The target was the glycine cleavage system H protein from Bacteroidota.

Target sequence: MELPKDLHYFKEHTWVRIENKTATVGITAFAQKELGEIVYVDLPNVNHNFKQDEVFGSVEAIKTVSDLFMPLSGKIIETNEQLLKEPTLVNSNPFDNGWMVKIEIEDLRETENLLTAEQYAQLNN

Starting nanobody sequence: QLQLVESGGGLVQPGGSLRLSCEASGFTFSTSNMYWYRQAPGKQRELVAFISFLDVIAYADSVKGRFTISRDNAKNTVYLQMNSLRPEDTAIYYCVTRERIYGKKINYWGKGTPVTVSS

This is the structural model for those sequences.
């Protein structure tokens, strides 16, 4: 299973791409494979604040519904509105076009609580 | 209060068709996702069809090509056209929506409409 090494990972199966004081967040290829076909992604409005490990949204698949956990504390500055019309981008391109939210990071020190690709891979097998 | 009322179920021969309707009230229908679930005797409830408020549609594999979900926001109604019915489609069919209440997603279920496909 390919895990981009330039990303950080969270125990609840979210990935984080950090660029300066902003981050892009989505779910991993492992998470989308476990969920199956995504039919809806429920994301928060911009300008809402979330703490690390707080539920910020949900993903609905044919088989189940799963919560989305925030990997870093921050304020939502953008959501991927393409997912409203094409939620299966989460399945086909989880680390790119399947991104979910962008945040303004509240505290960069919280990255110390994230996992590397190797650490995340060990957690899942 | 939020209400979902299904109708259109009945007894049908294999290969036949039925059209289910679900009239909704007590919430903003035009911005809500709608679901059809079914539960056969002795089985767990399963999702059959989904339609988002933007008309993104998905089906369980077992019904693809045979069932069609649609919605009419002017009538606050979601439909399930069931064609080429099989005995294994026998179940109680439920109309469902999900609402976020105090930060939690809550499923609201209709009372169901029974469908029997006799062999």
């Amino acid at each position: 299973m390919e895990l981009p090494k330039d990303l950080h990972y969270f125990k609840e199966h979210t990935w984080v791409r950090i660029e300066n004081k902003t981050a892009t967040v989505g779910i991993t290829a492992f998470a989308q494979k476990e969920l199956g076909e995504i039919v809806y992604v429920d994301l928060p409005n911009v300008n809402h604040n979330f703490k690390q490990d707080e539920v910020f949204g949900s993903v609905e698949a044919i088989k189940t519904v799963s919560d989305l956990f925030m990997p870093l504390s921050g304020k939502i500055i953008e959501t991927n509105e393409q997912l409203l019309k094409e939620p299966t981008l989460v399945n086909s391109n989880p680390f790119d076009n399947g991104w979910m939210v962008k945040i303004e990071i509240e505290d960069l020190r919280e990255t110390e609580n994230l996992l590397t690709a190797e650490q995340y891979a060990q957690l899942n097998n | 209060q939020l209400q979902l009322v299904e109708s259109g179920g009945g007894l049908v021969q294999p290969g036949g068709s039925l059209r289910l309707s679900c009239e909704a009230s007590g919430f903003t229908f035009s911005t809500s996702n709608m679901y059809w679930y079914r539960q056969a005797p002795g089985k767990q409830r399963e999702l059959v069809a989904f339609i988002s408020f933007l008309d993104v549609i998905a089906y369980a594999d077992s019904v693809k090509g045979r069932f069609t979900i649609s919605r009419d926001n002017a009538k606050n109604t979601v439909y399930l056209q069931m064609n080429s019915l099989r005995p294994e489609d026998t179940a109680i069919y439920y109309c469902v929506t999900r609402e976020r209440i105090y930060g939690k997603k809550i499923n609201y279920w209709g009372k169901g409409t029974p469908v029997t496909v006799s062999s």

All structures and binding effects described here were computed rather than measured, and may be mistaken.

The first step changed the binder's threonine 31 to isoleucine (numbering is sequential along each chain), at a CDR1 position with no stable target contact. The variant was predicted to bind worse and was dropped. It could not be placed reliably on the target, and the contacts did not explain the loss.

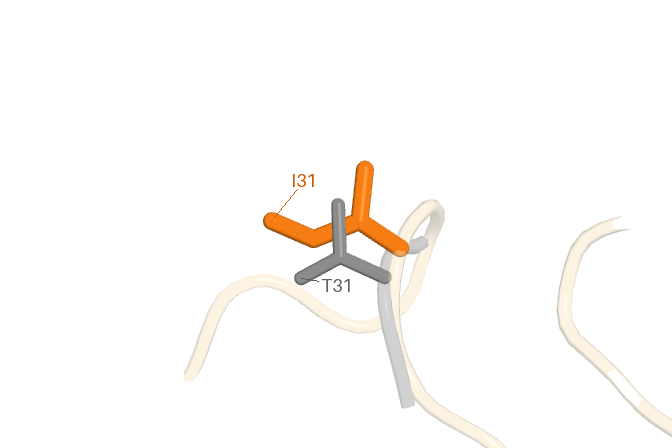
Threonine 31 to isoleucine, with the old side chain gray and the new one orange; target residues, otherwise blue, are too distant to appear. These views use one predicted model apiece and draw its polar contacts as dashes; the text goes by what most predictions agree on, which may be fewer bonds.

The second step combined asparagine 33 to serine, tyrosine 35 to valine and phenylalanine 50 to valine. In CDR1, Asn33 had rested against target Tyr40 and Tyr35 had hydrogen-bonded to target Glu60, while Phe50 in CDR2 had covered target Val39 and Tyr40. With these mutations in place, predicted binding was far weaker. No dependable complex emerged, perhaps because three smaller side chains left the interface hollow.

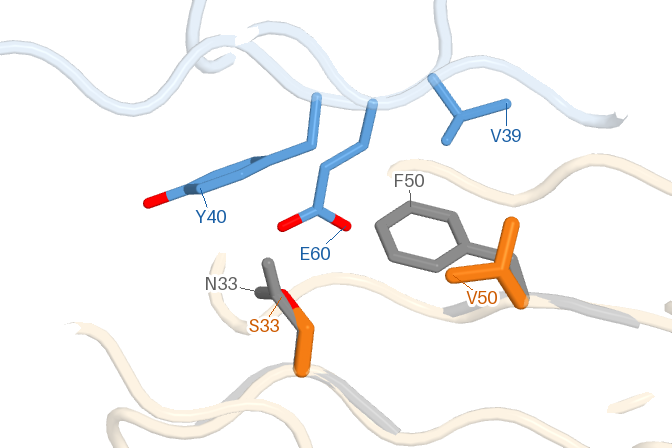
Phenylalanine 50 to valine and asparagine 33 to serine, superposed on the earlier pose, with target Val39, Tyr40 and Glu60.

Tyrosine 59 to isoleucine altered a CDR2 residue that only grazed target Ile62. The prediction indicated a large setback. The binding orientation became uncertain, which so slight a contact did not account for.

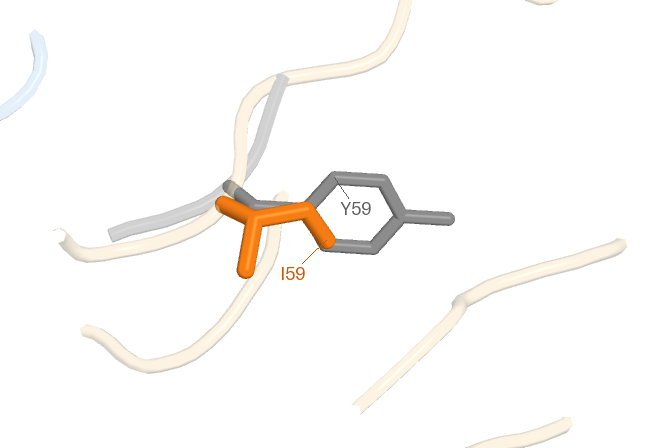
Tyrosine 59 to isoleucine, with no target residue near enough to be drawn.

Next came alanine 58 to tyrosine in CDR2, where the methyl group had sat against target Val39. This variant was discarded, its modelled binding being much poorer. It found no convincing placement, suggesting that a space suited to a methyl group could not hold an aromatic ring.

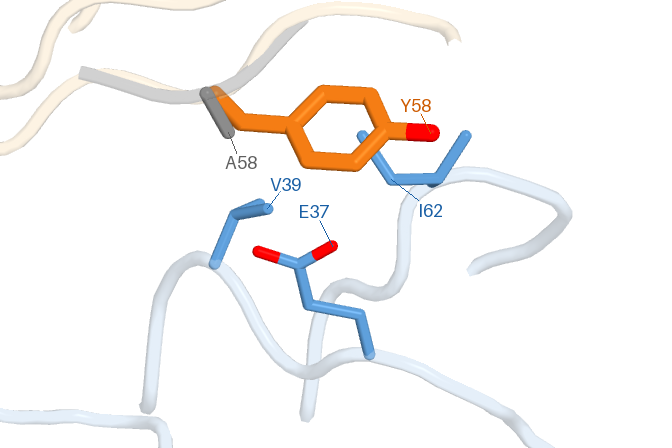
Alanine 58 to tyrosine, superposed on the earlier pose, with target Glu37, Val39 and Ile62.

The fifth step joined asparagine 33 to methionine, tyrosine 59 to phenylalanine and, in CDR3, lysine 105 to tyrosine. The first two residues had met target Tyr40 and, faintly, Ile62; the lysine had formed salt bridges with target Asp42 and Glu60. So altered, the nanobody was expected to bind far worse. Its pose was unresolved, and losing a positive charge beside two carboxylates was one possible cause.

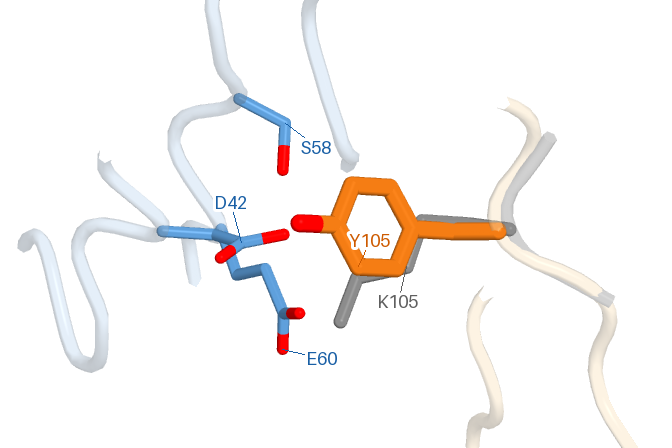
Lysine 105 to tyrosine, superposed on the earlier pose, with target Asp42, Ser58 and Glu60.

Tyrosine 35 to phenylalanine removed only the hydroxyl from the side chain that hydrogen-bonded to target Glu60. This was predicted to be a severe setback. No reliable complex formed although the ring remained, which implied that the hydrogen bond was an important anchor.

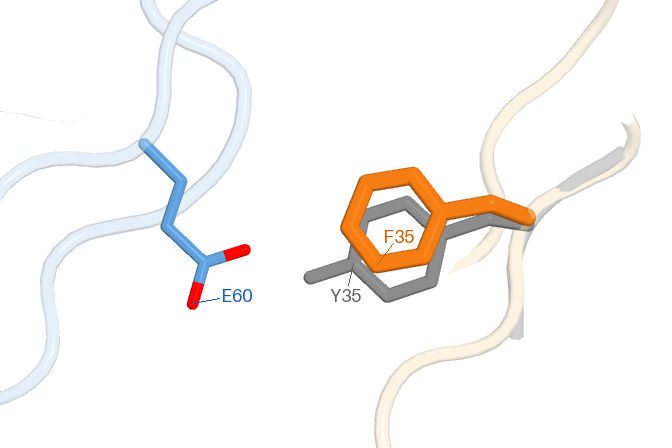
Tyrosine 35 to phenylalanine, with target Glu60.

Phenylalanine 53 to tyrosine added a hydroxyl to a CDR2 ring that lightly brushed target Tyr40 and Leu84. The variant showed no clear gain or loss in predicted binding, and the starting sequence remained the best design so far. The new ring settled against target Tyr40, its hydroxyl apparently tolerated without adding much.

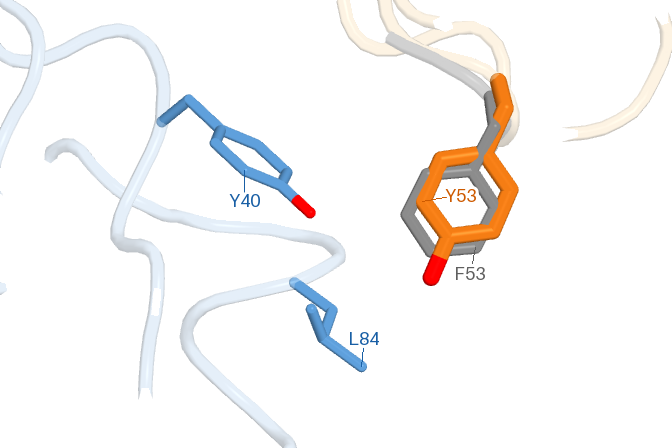
Phenylalanine 53 to tyrosine, with target Tyr40 and Leu84.

The eighth step, tyrosine 35 to proline, again replaced the hydrogen-bond partner of target Glu60. With proline there, computed binding fell sharply. The nanobody had no well-defined position on the target; proline could not supply the hydrogen bond and may also have distorted the backbone.

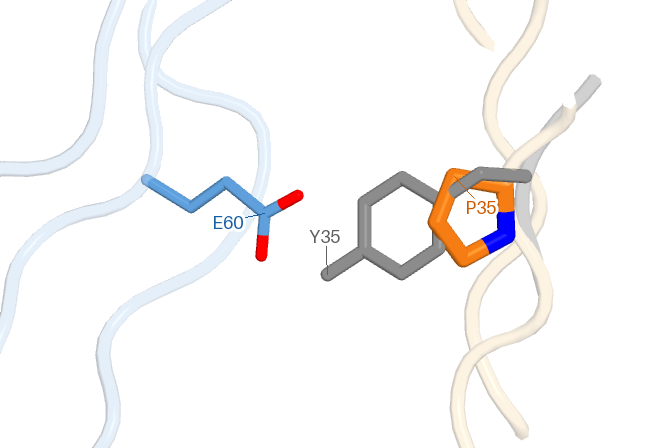
Tyrosine 35 to proline, with target Glu60.

Lysine 105 to arginine kept the charge of the residue that had lain against target Asp42 and paired with both it and Glu60. The mutation was predicted to be an improvement, and the variant became the best design so far. Arg105 took different partners, leaning on target Val65 and forming a salt bridge with target Asp67, while binder Tyr35 gained close packing against target Glu60. The longer side chain and broad guanidinium group probably reached a site less accessible to lysine.

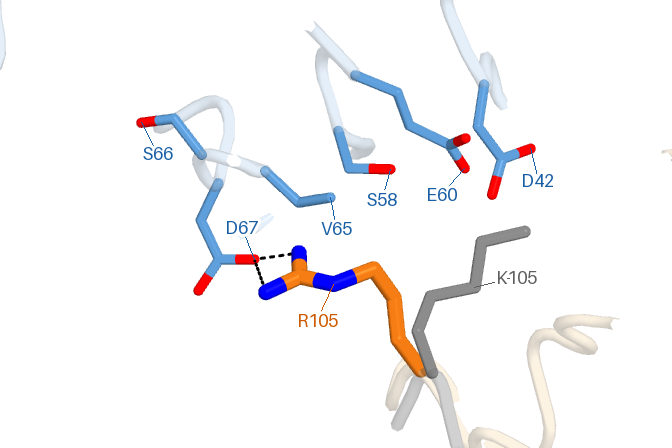
Lysine 105 to arginine, with target Asp42, Glu60, Val65 and Asp67.

On this new background, asparagine 33 to tyrosine was combined with valine 56 to phenylalanine and alanine 58 to histidine. Binder Asn33 had contacted target Tyr40, Val56 in CDR2 the target's helical Lys85 and Pro87, and binder Ala58 target Val39. The variant was dropped for far weaker predicted binding. No trustworthy pose was obtained, plausibly because three larger side chains crowded a closely fitted surface.

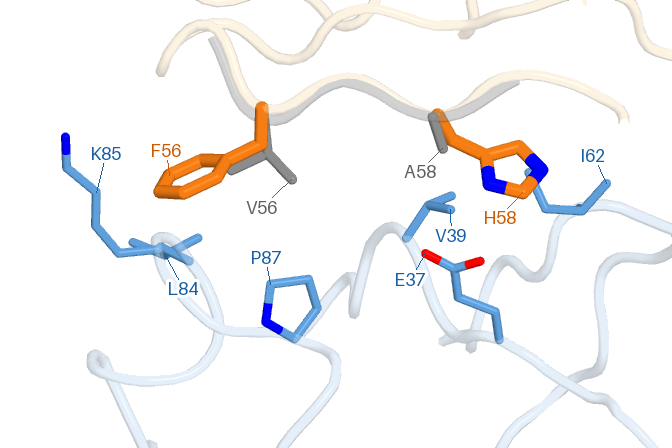
Valine 56 to phenylalanine and alanine 58 to histidine, superposed on the earlier pose, with target Val39, Lys85 and Pro87.

The eleventh step comprised leucine 54 to tyrosine, valine 56 to threonine and arginine 105 to alanine. The two CDR2 residues had together covered target Leu84, Lys85 and Pro87, and the arginine had engaged target Val65 and Asp67. With all three replaced, expected binding was much worse. The complex was poorly defined, and either the more polar CDR2 surface or the missing salt bridge could have contributed.

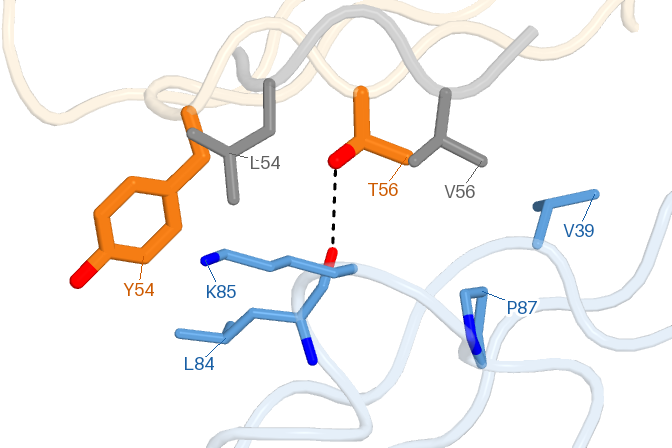
Valine 56 to threonine and leucine 54 to tyrosine, with target Val39, Leu84, Lys85 and Pro87.

Isoleucine 57 to threonine in CDR2 was then tried with glutamate 99 to arginine and arginine 105 to proline in CDR3. Of the old residues, only Arg105 had held the target steadily, at its Val65 and Asp67. The combination was computed to be a major setback. It gave no credible binding mode; the proline removed a salt bridge and may have bent the loop, although its effect was not isolated.

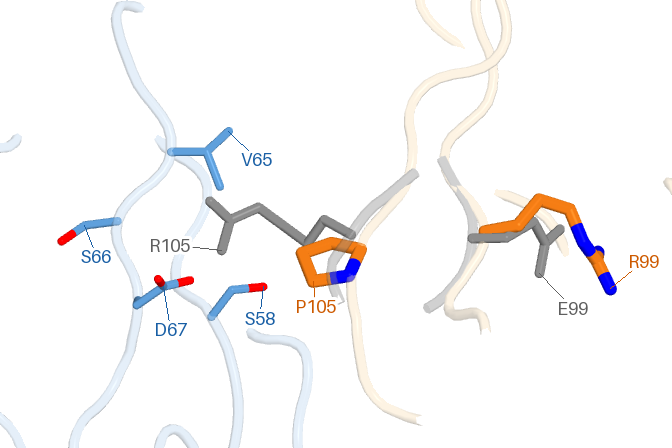
Arginine 105 to proline and glutamate 99 to arginine, superposed on the earlier pose, with target Ser58, Val65 and Asp67.

The thirteenth step brought together phenylalanine 53 to tyrosine, glutamate 99 to arginine and asparagine 107 to aspartate. Binder Phe53 by then rested on target Tyr40 and Leu84, whereas the two CDR3 residues had no persistent target contact. The variant was predicted to bind better, and all three mutations were kept. Tyr53 only skimmed the same target residues and the other two still made no lasting contact, so the contacts did not explain the gain. An effect on CDR3 conformation was conceivable, but no single mutation could be credited.

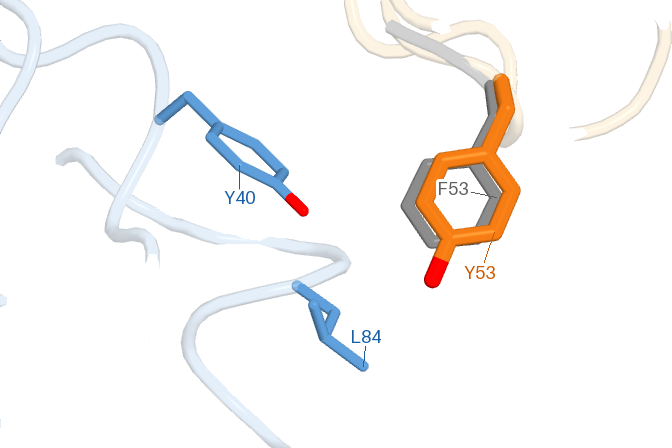
Phenylalanine 53 to tyrosine, with target Tyr40 and Leu84.

Tyrosine 59 to threonine replaced a ring that now lay in marginal contact with target Glu37 and Ile62. With threonine in place, modelled binding was worse than for the best design so far. Only a faint contact with target Ile62 remained. As isoleucine had also been unfavorable here, the ring may have supported the local structure in a way that smaller, branched residues could not.

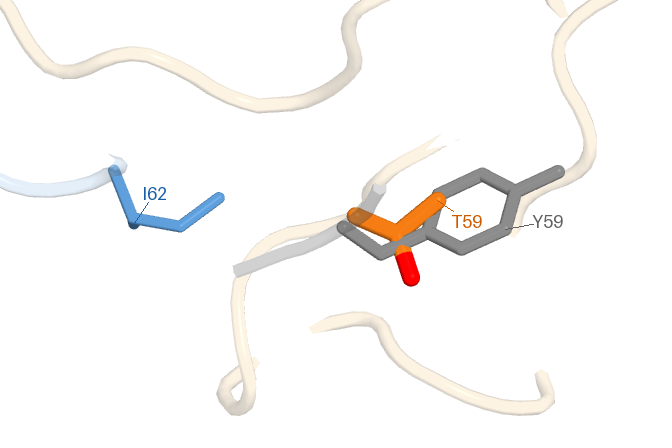
Tyrosine 59 to threonine, with target Ile62.

Arginine 105 to serine shortened the side chain that reached target Val65 and Asp67. It was predicted to be a heavy setback. The nanobody could no longer be positioned with confidence, presumably because serine offered neither the reach nor the charge.

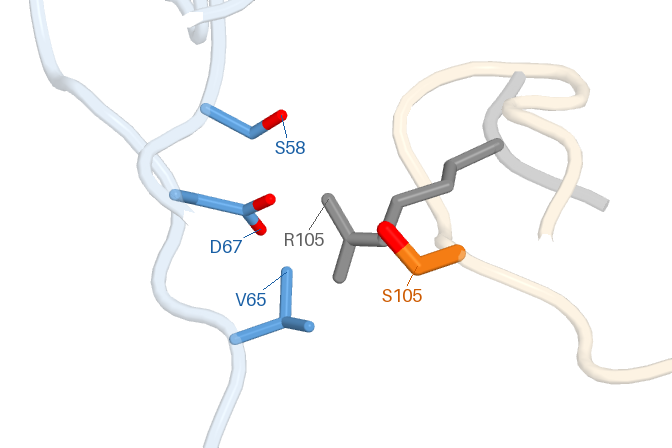
Arginine 105 to serine, with target Ser58, Val65 and Asp67.

The following step combined tyrosine 35 to leucine, tyrosine 59 to phenylalanine and arginine 100 to tyrosine. Binder Tyr35 had packed against and hydrogen-bonded to target Glu60, and binder Tyr59 had grazed target Glu37 and Ile62. Arg100 in CDR3 had made a salt bridge with target Asp42 and a hydrogen bond to target Ser58. The variant was rejected, with far poorer computed binding. No clear pose remained, consistent with the loss of two polar anchors, though their shares could not be separated.

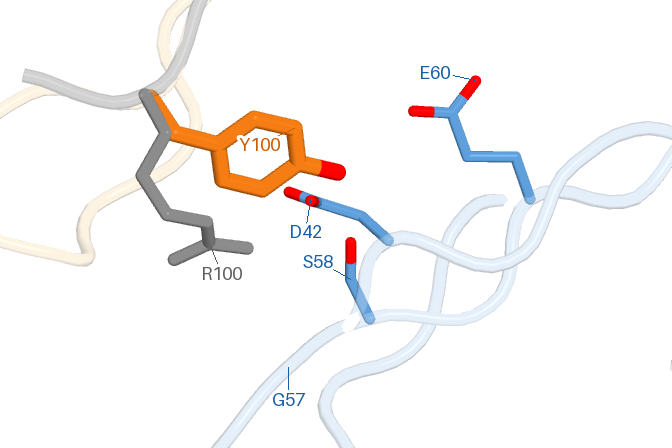
Arginine 100 to tyrosine, superposed on the earlier pose, with target Asp42, Ser58 and Glu60.

Isoleucine 57 to threonine was next accompanied by arginine 99 to isoleucine and arginine 105 to leucine. Only the third position had had steady partners, target Val65 and Asp67. Carrying these mutations, the nanobody was expected to bind much worse. Leu105 scarcely reached target Ser58 and Val65, and binder Tyr35 and Arg98 lost their packing against target Glu60. Removing two positive charges may have loosened the hold on this acidic surface.

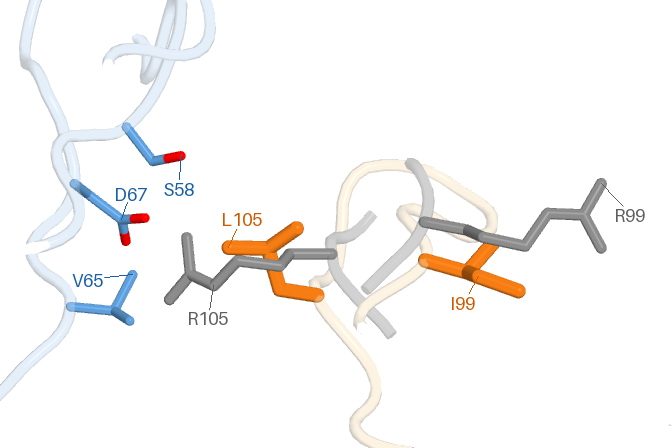
Arginine 105 to leucine and arginine 99 to isoleucine, with target Ser58, Val65 and Asp67.

Arginine 105 to lysine restored the original residue at the position contacting target Val65 and Asp67. The reversion was predicted to be a large setback. Lysine returned to salt bridges with target Asp42 and Glu60 and hydrogen-bonded to target Ser58, while binder Arg98 lost its packing against target Glu60. Charge alone thus seemed insufficient: lysine may have competed for partners already served by binder Arg98 and Arg100, whereas arginine extended the interface.

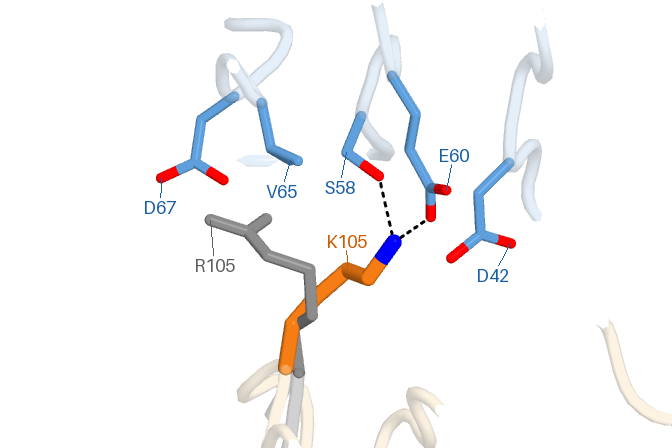
Arginine 105 to lysine, with target Asp42, Ser58, Glu60, Val65 and Asp67.

The best design overall came from the thirteenth step and was predicted to bind far better than the start, with a confidently modelled interface. It carried phenylalanine 53 to tyrosine, glutamate 99 to arginine, lysine 105 to arginine and asparagine 107 to aspartate.

Final sequence: QLQLVESGGGLVQPGGSLRLSCEASGFTFSTSNMYWYRQAPGKQRELVAFISYLDVIAYADSVKGRFTISRDNAKNTVYLQMNSLRPEDTAIYYCVTRRRIYGKRIDYWGKGTPVTVSS

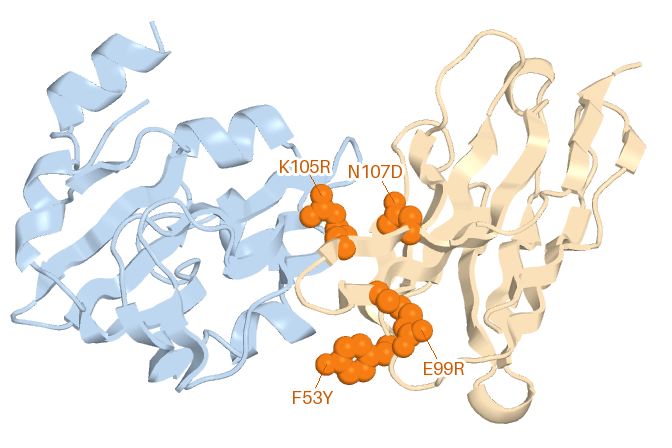
The final complex, with the target pale blue, the binder pale orange and the side chains that differ from the start as orange spheres.

Taken together, the predictions favored a binder that met the target's acidic strands with well-placed arginines: Arg98 at target Glu60, Arg100 at target Asp42 and Ser58, and Arg105 at target Val65 and Asp67. Single mutations gave the clearest support to binder Arg105 and to Tyr35, whose hydroxyl engaged target Glu60. Framework Lys64 added a salt bridge to target Glu37 in the final model.

Around these polar contacts, the favored design kept its original packing residues: Asn33 and Phe50 against target Tyr40, Phe50 and a small Ala58 against target Val39, framework Leu47 against target Ile62, and aliphatic Leu54 and Val56 against target Leu84, Lys85 and Pro87. Among these binder positions, only 58 was varied alone. The predictions disfavored a bulky ring there, loss of the Tyr35 hydroxyl, shorter or uncharged residues at binder position 105, and the replacements tried at binder Thr31 and Tyr59, even though those two made little or no contact with the target.